Substitutions in a minibinder against a Sphingopyxis DUF736 protein

The binder covers a broad, largely acidic surface of strands and loops on a DUF736 domain-containing protein from Sphingopyxis. Among the charged residues lie a loop with an exposed proline and phenylalanine, and a nonpolar patch on the strands. The binder is an 87-residue minibinder that meets this surface with its own strands and loops. All structures here are computed, and the effect of each substitution is inferred from a predicted interface rather than measured.

Target sequence: MIIGTLTGSASHGFSGMIETVAYQAHITLESLPDFGGEDDPDWRILVGNPANEAEIGAGWNRTLAGHPYIEIMIDDPGLPAPLYAHLTQRLPDKRKYSIRWIRGDDGE

Starting binder sequence: MIVVQRKNGKIFILIKRRDKDGNLVIYVRVFNADGTPVRDRTYIYVFDKDGYLIAAAYIDKDGNITPMRPFDWRRRRFITPKEIIER

Modelled complex:
Amino acid sequence: MIIGTLTGSASHGFSGMIETVAYQAHITLESLPDFGGEDDPDWRILVGNPANEAEIGAGWNRTLAGHPYIEIMIDDPGLPAPLYAHLTQRLPDKRKYSIRWIRGDDGE
Amino acid sequence: MIVVQRKNGKIFILIKRRDKDGNLVIYVRVFNADGTPVRDRTYIYVFDKDGYLIAAAYIDKDGNITPMRPFDWRRRRFITPKEIIER
């Protein structure tokens, strides 16, 4: 289930909209440094404008059968439970990414 | 100690120190590839002696400290910050 669209790249970060019936937000993914831990997030997820932004989630670079994607988790007061999704590129526009909701039994 | 990393087209400068409680405090500055700063902020991450992230904040150009919600990567969830990092 696609719940939104982001625009960007790994080198510039991502921004766009999550739009579900109950939750609508403009989010931004910004890169994190490598802190040296195992499976540390690669991205932080922000909501709001720069004057009032809040961190609501994290993202991890993943690969499945040689294809990169970003696993994200969002935990925001407006959500009844943590939201998990995969960001995958939507060709032919190399900068366009779909937010694919993952139903939460695995939480991975 | 100072560490320089290149990741995702950005340059990160990490300054690591211990605080009086033995926590690892990491200050982070982020720059674009051309050397201009991203957001003009210094980020602060605090890890306890066991390696868990327990607090995060940033310092803006005017010296104001804004707390952030830390992410517990081992539990894959955000936790309530226990305290604000002092400068």
């Amino acid at each position: 289930m696609i719940i939104g669209t982001l625009t960007g790249s790994a080198s510039h970060g991502f921004s766009g909209m999550i739009e579900t019936v109950a939750y609508q937000a403009h989010i931004t993914l910004e890169s994190l440094p490598d802190f040296g831990g195992e499976d540390d997030p690669d991205w932080r997820i922000l909501v709001g404008n720069p004057a009032n932004e809040a961190e609501i989630g994290a993202g991890w670079n993943r690969t499945l059968a040689g294809h990169p994607y970003i696993e994200i988790m969002i935990d925001d007061p407006g959500l009844p439970a943590p939201l998990y999704a995969h960001l995958t590129q939507r060709l032919p526009d190399k900068r366009k990414y779909s937010i694919r909701w993952i139903r939460g039994d695995d939480g991975e | 100690m100072i560490v320089v990393q290149r990741k995702n087209g950005k340059i990160f400068i990490l300054i690591k120190r211990r605080d009086k409680d033995g926590n690892l405090v990491i200050y982070v500055r982020v720059f674009n590839a051309d050397g201009t700063p991203v957001r003009d902020r210094t980020y602060i991450y605090v890890f306890d002696k066991d390696g868990y992230l327990i607090a995060a904040a940033y310092i803006d150009k005017d010296g104001n400290i804004t707390p952030m919600r830390p992410f517990d990567w081992r539990r894959r969830r955000f936790i309530t910050p226990k305290e604000i990092i002092e400068r």

All substitutions are in the binder. Each mutant is made from the baseline, the best design so far, and compared with it.

Mutant 1 is R39L+Y45I. The binder's loop residue R39 forms salt bridges with target E30 and E53, close to the like-charged target R44, and its strand residue Y45 rests on target F35. Set against the baseline, the mutant is indistinguishable in predicted binding, and it is not kept. L39 only grazes target A51, while I45 still meets F35. Losing the salt bridges may be offset by less repulsion from R44, although the two substitutions cannot be judged separately.

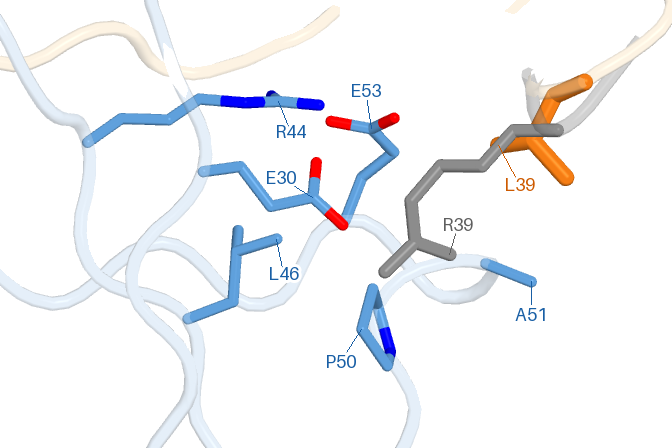
R39L is shown near target E30, R44 and E53, with the old side chain gray, the new one orange and target residues blue. Each close-up shows one of several predicted models, with close polar atoms joined by dashes; the text counts only contacts that most of the models share.

Mutant 2 is R39E+F71V. Binder R39 pairs with target E30 and E53, and binder F71, on a strand, covers the nonpolar patch of target A58, W60 and M73. The pair is likely detrimental to binding relative to the baseline, and is dropped. E39 makes only marginal contact with target R44, and V71 sits on target I56 and G57, short of the patch. An acid placed near two glutamates and the loss of a large buried ring are both plausible costs.

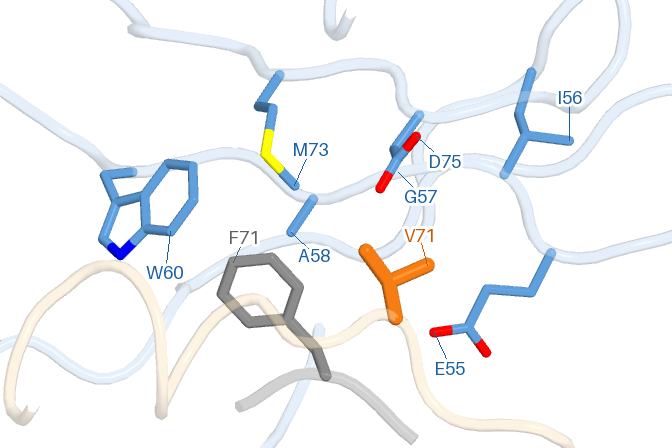
F71V is shown with target I56, G57, A58, W60 and M73.

Mutant 3 is N8S+R69S, in two binder loops. N8 hydrogen-bonds to target S31 and lies against target W43, while R69 hydrogen-bonds to the backbone of target D75. When the serines are introduced, the predicted complex is far weaker, so the baseline stands. The mutant cannot be placed reliably on the target, leaving its contacts unknown. Serine may be too short to reach the old partners at either position.

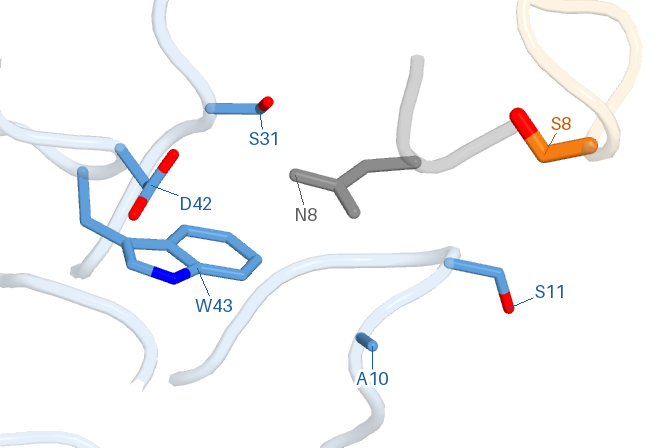
N8S is overlaid on the baseline's pose, beside target S31, D42 and W43.

Mutant 4 is F12K. On the binder's second strand, F12 lies across target S31, L32 and P33. Modeling suggests that F12K greatly loosens binding, and it is discarded. No dependable arrangement of the complex emerges. As the only change, this substitution accounts for the loss, probably because a flexible, charged chain replaces a flat ring well suited to lying against proline.

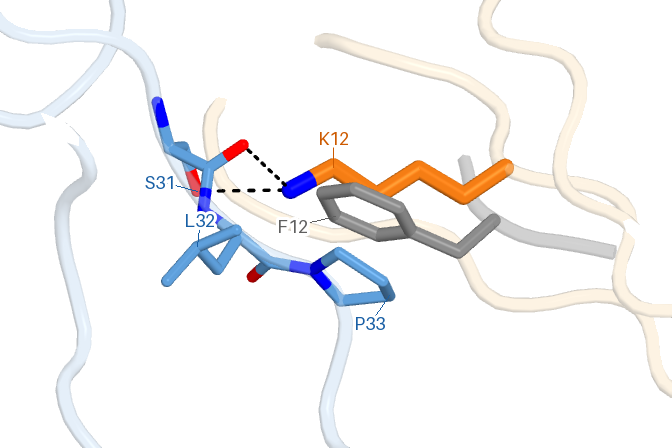
F12K is shown beside target S31, L32 and P33.

Mutant 5 is P70V. Binder P70 directly precedes F71 in its strand and has no stable contact with the target. With this substitution the complex is expected to form more readily, and the mutant becomes the baseline. V70 itself only brushes target E55, but F71 gains a backbone hydrogen bond to E55, and binder V28 now meets target F35. Proline constrains the main chain, so its removal may let the strand align better with the target.

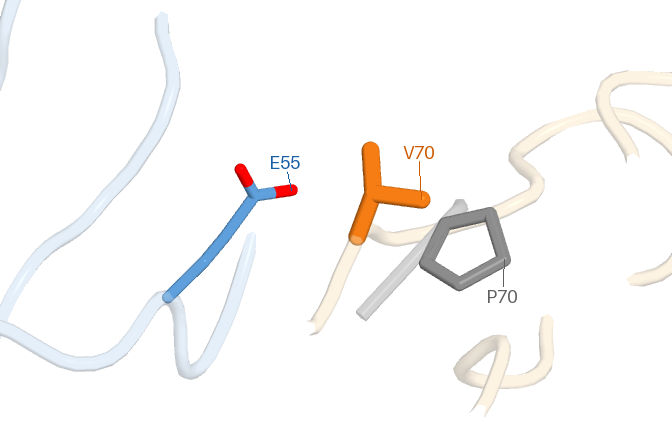
P70V is shown next to target E55.

Mutant 6 is F12K+F78H. Binder F12 covers target S31 to P33, and the binder's strand residue F78 lies over target E55, I56, G57 and D75. Once both substitutions are made, the predicted interaction is undermined, and neither is kept. K12 hydrogen-bonds to S31 and the L32 backbone while still touching P33. H78 bonds to the D75 backbone but leaves the other three residues, and binder F71 loses its backbone bond to E55. The new polar contacts apparently do not repay what is lost. Mutant 4 makes F12K a suspect, while the share of F78H is unknown.

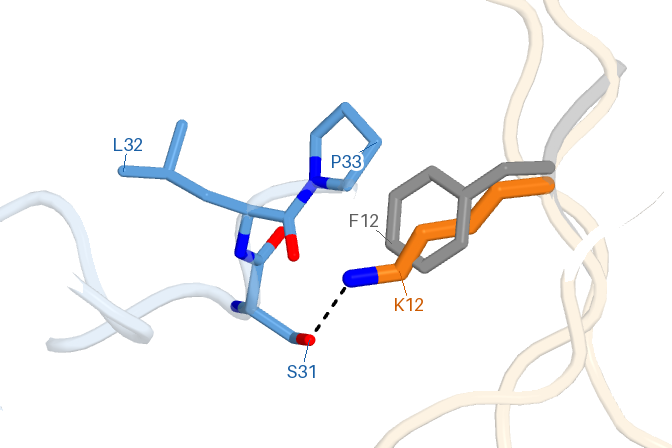
F12K is shown with target S31, L32 and P33.

Mutant 7 is L14K+F78K. The binder's strand residue L14 touches target P33, and binder F78 spans target E55 to G57 and D75. Compared with the baseline, predicted binding is inferior, and the mutant is set aside. K14 keeps P33 and bonds to the backbone of target D34, but K78 finds no lasting partner. Binder I26 and V28 come away from target F35, and the F71 backbone bond to E55 disappears. Positive charge alone seems a poor exchange for packing, even on an acidic target.

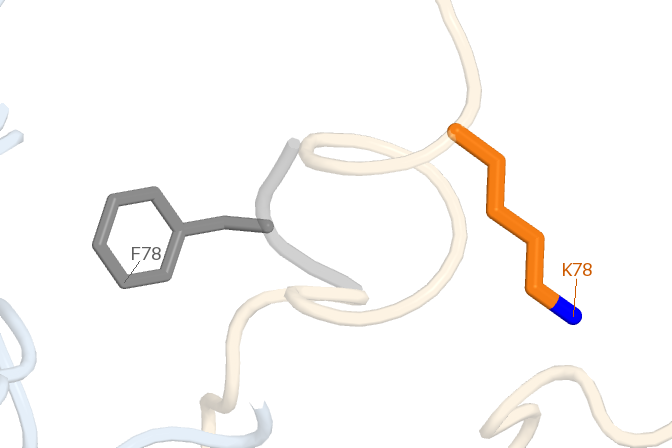
F78K is shown with the old binder overlaid on the new pose and no target residue near enough to draw.

Mutant 8 is Q5I+Y45A, on two binder strands. Q5 hydrogen-bonds to the backbone of target D34, and Y45 rests on the adjacent target F35. The pair is likely very detrimental to binding, and the baseline is unchanged. The mutant's position on the target is too uncertain to give contacts. Isoleucine cannot make the side-chain hydrogen bond and alanine offers little surface to F35, so either could loosen the hold on this target loop.

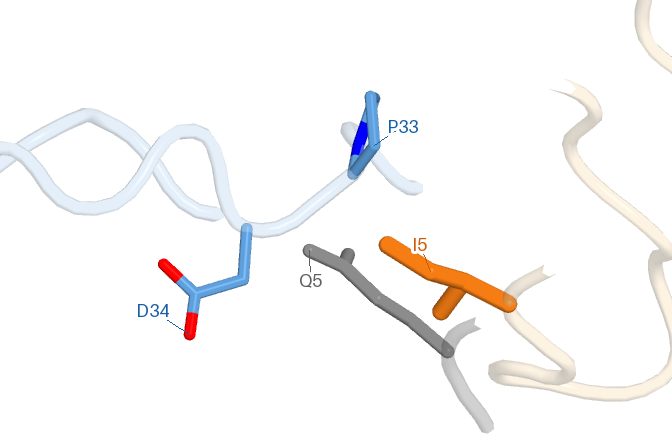
Q5I is shown beside target P33 and D34.

Mutant 9 is K7R+R69I. On the binder's first strand, K7 forms a salt bridge with target D42 and bonds to the backbone of target L32, while binder R69 bonds to the backbone of target D75. When these substitutions are introduced, the modeled complex is weaker, and they are dropped. R7 retains both polar interactions, I69 makes a backbone bond to target E55, and binder V28 leaves target F35. Losing arginine near the target's aspartates is a plausible cause, though it is not isolated.

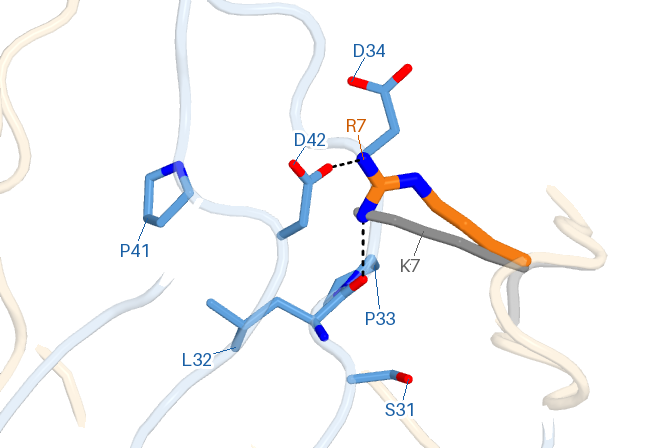
K7R is shown among target L32, P33, D34 and D42.

Mutant 10 is V70T+F71M. Binder V70 lightly touches target E55, and binder F71 bonds to E55 through its backbone while covering target A58, W60 and M73. The modeled complex suggests essentially no change in binding, so the baseline stays. T70 hydrogen-bonds to E55, and M71 keeps the backbone bond and the M73 contact. Methionine may be long enough to replace part of the ring, with the new threonine bond perhaps making up the rest.

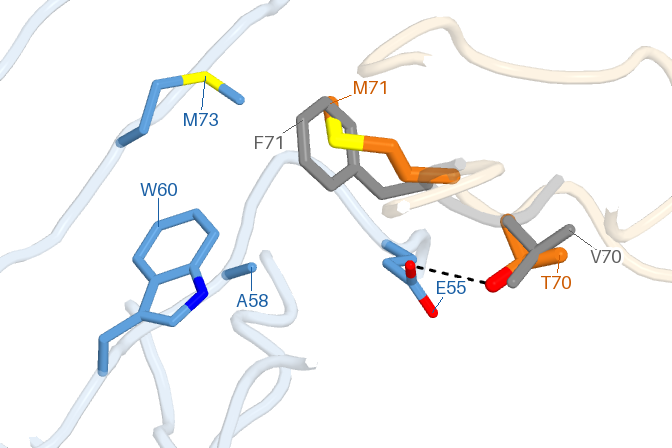
V70T+F71M is shown with target E55, A58, W60 and M73.

Mutant 11 is K16Y+I79V. Both positions lie in binder strands, and neither has a persistent target contact. If the binder undergoes these substitutions, the complex is predicted to form about as readily, and they are not carried forward. Neither new side chain engages the target, although binder L14 gains contact with target F35. The result fits positions that lie outside the interface.

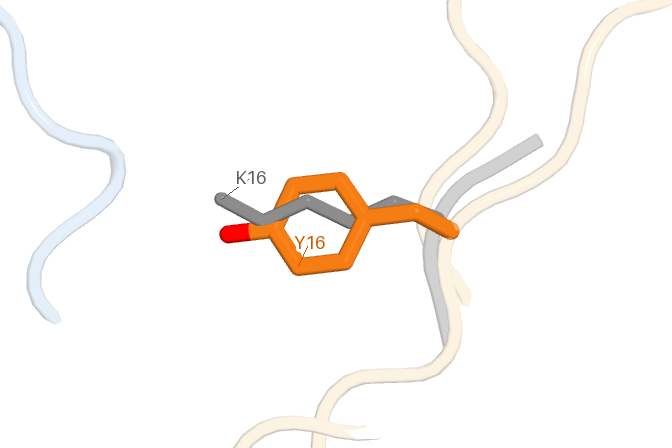
K16Y is shown with no target residue close enough to draw.

Mutant 12 is R39K+F78T. Binder R39 bridges target E30 and E53 near target R44, and binder F78 lies on target E55 to G57 and D75. Once the pair is in place, the predicted interaction is greatly strengthened, and this mutant becomes the baseline. K39 keeps both salt bridges. T78 touches I56 and D75 and adds a backbone hydrogen bond to D75. Binder Y43 also gains a bond to E53, and binder K10 one to the backbone of target S11. A small residue that favors strands may let the main chain approach D75, but the gain belongs to the two substitutions together.

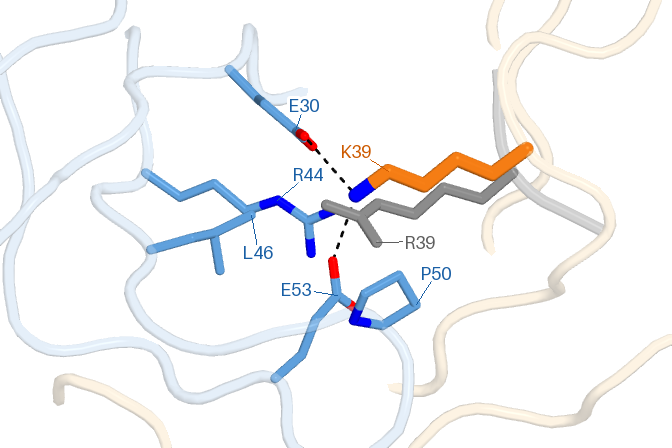
R39K is shown with target E30, R44, P50 and E53.

Mutant 13 is M68V. The binder's loop residue M68 lies against target E53 and A54. Set against the baseline, the mutant shows inferior predicted binding and is not kept. V68 makes no stable target contact, and binder Y58 loses its bond to the backbone of target A51, although binder R69 gains bonds to the backbones of target E55 and D75. In this model the shorter side chain seems to give up more than its neighbor recovers.

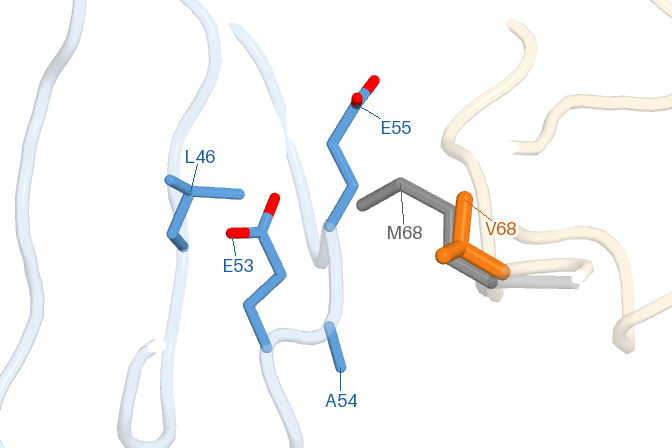
M68V is shown near target L46, E53, A54 and E55.

Mutant 14 is M68V+E86L. Binder M68 again starts against target E53 and A54, while E86, near the binder's C-terminus, has no regular target partner. The pair is likely beneficial for binding, and it becomes the baseline. Here V68 does touch E53, as does binder Y58, and binder K39 and R41 bond to the backbones of target P50 and A51, respectively. Binder Y43 and Y45 lose contacts with target R44. Comparison with mutant 13 points to E86L as the difference, at least alongside V68, yet L86 does not engage the target, so its contacts offer no explanation. Less negative charge near an acidic target is one possibility.

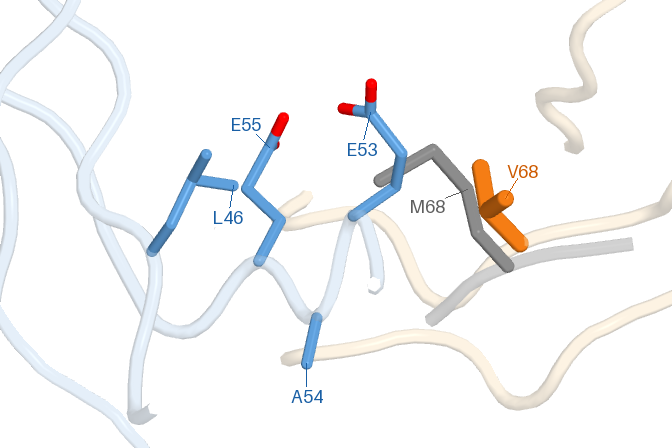
M68V is shown with target L46, E53, A54 and E55.

Mutant 15 is F71I. In this baseline, binder F71 touches target E55 through A58, M73 and D75, and has its backbone bond to E55. When isoleucine is introduced, the predicted complex is far weaker, and the mutant is discarded. I71 touches only G57, and the backbone bond is gone. Being hydrophobic is evidently not enough here. Together with the valine and methionine mutants, this suggests that the site needs reach toward M73, which short, beta-branched side chains lack.

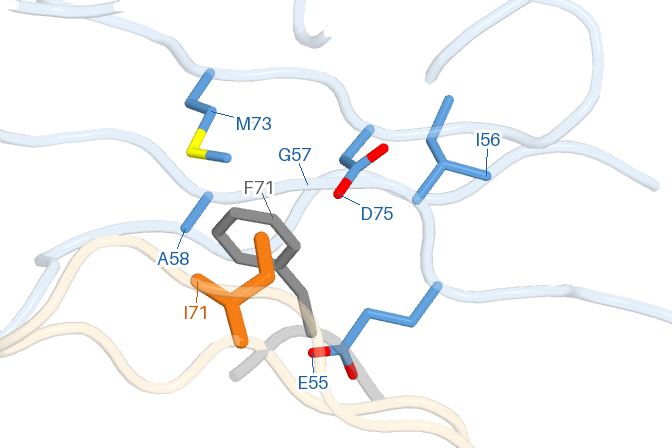
F71I is shown with target E55 through A58, M73 and D75.

Mutant 16 is F12M+V68L. Binder F12 covers target S31, L32 and P33, and binder V68 touches target E53. The modeled complex suggests that the pair loosens binding, so it is not adopted. Both new side chains keep the old partners, but binder K39, R41 and Y58 lose the contacts gained in mutant 14, while binder Y43 returns to target R44. Methionine may fit the proline less well than a ring does, or leucine may displace its neighbors; the contacts do not settle which.

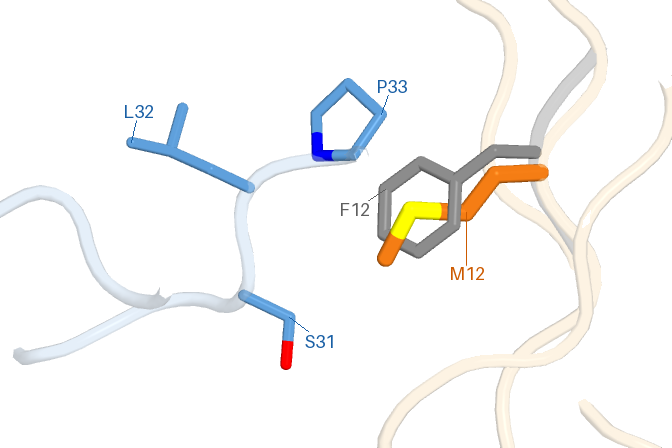
F12M is shown beside target S31, L32 and P33.

The best design overall is mutant 14, which carries R39K+M68V+P70V+F78T+E86L relative to the start. Its predicted binding is far better than that of the starting binder, and its interface is modeled with confidence.

Final binder sequence: MIVVQRKNGKIFILIKRRDKDGNLVIYVRVFNADGTPVKDRTYIYVFDKDGYLIAAAYIDKDGNITPVRVFDWRRRRTITPKEIILR

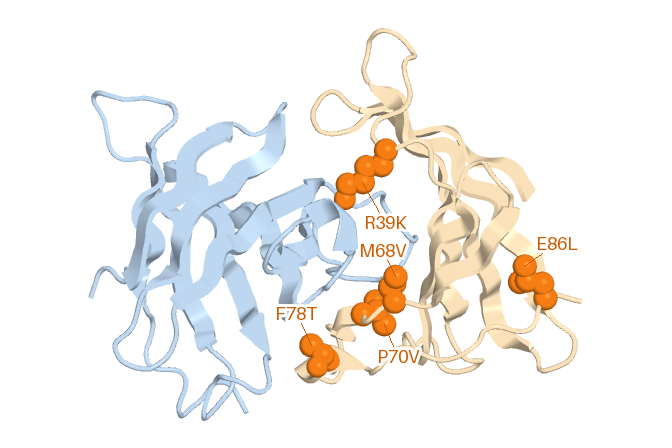
The whole final complex is shown with the target pale blue, the binder pale orange and the side chains that differ from the start as orange spheres.

Against this target, the predictions favor two aromatic anchors on the binder: F12 over target S31 to P33, and F71 reaching target A58 and M73. Single substitutions support both most directly. Around them, binder L14, I26, V28, Y45 and F47 supply nonpolar surface for target P33 and F35, and binder W73 meets target F35, P41 and W60. The favored positive charges have specific partners, with binder K7 at target D42, K39 at E30 and E53, R41 at E53, and R69 at D76. Binder Q5 and N8 add polar side chains that reach target D34 and S31.

The predictions also favor main-chain hydrogen bonds to target E55 and D75, which appear with valine in place of proline at binder position 70 and with threonine at 78, the latter tested only alongside K39. Valine at 68 is favored only together with L86. The clearest things to avoid are lysine at 12 and a short, branched side chain at 71. On the weaker evidence of paired substitutions, the predictions also disfavor lysines at 14 and 78, and the removal of the contacts made by Q5, N8, Y45 and R69.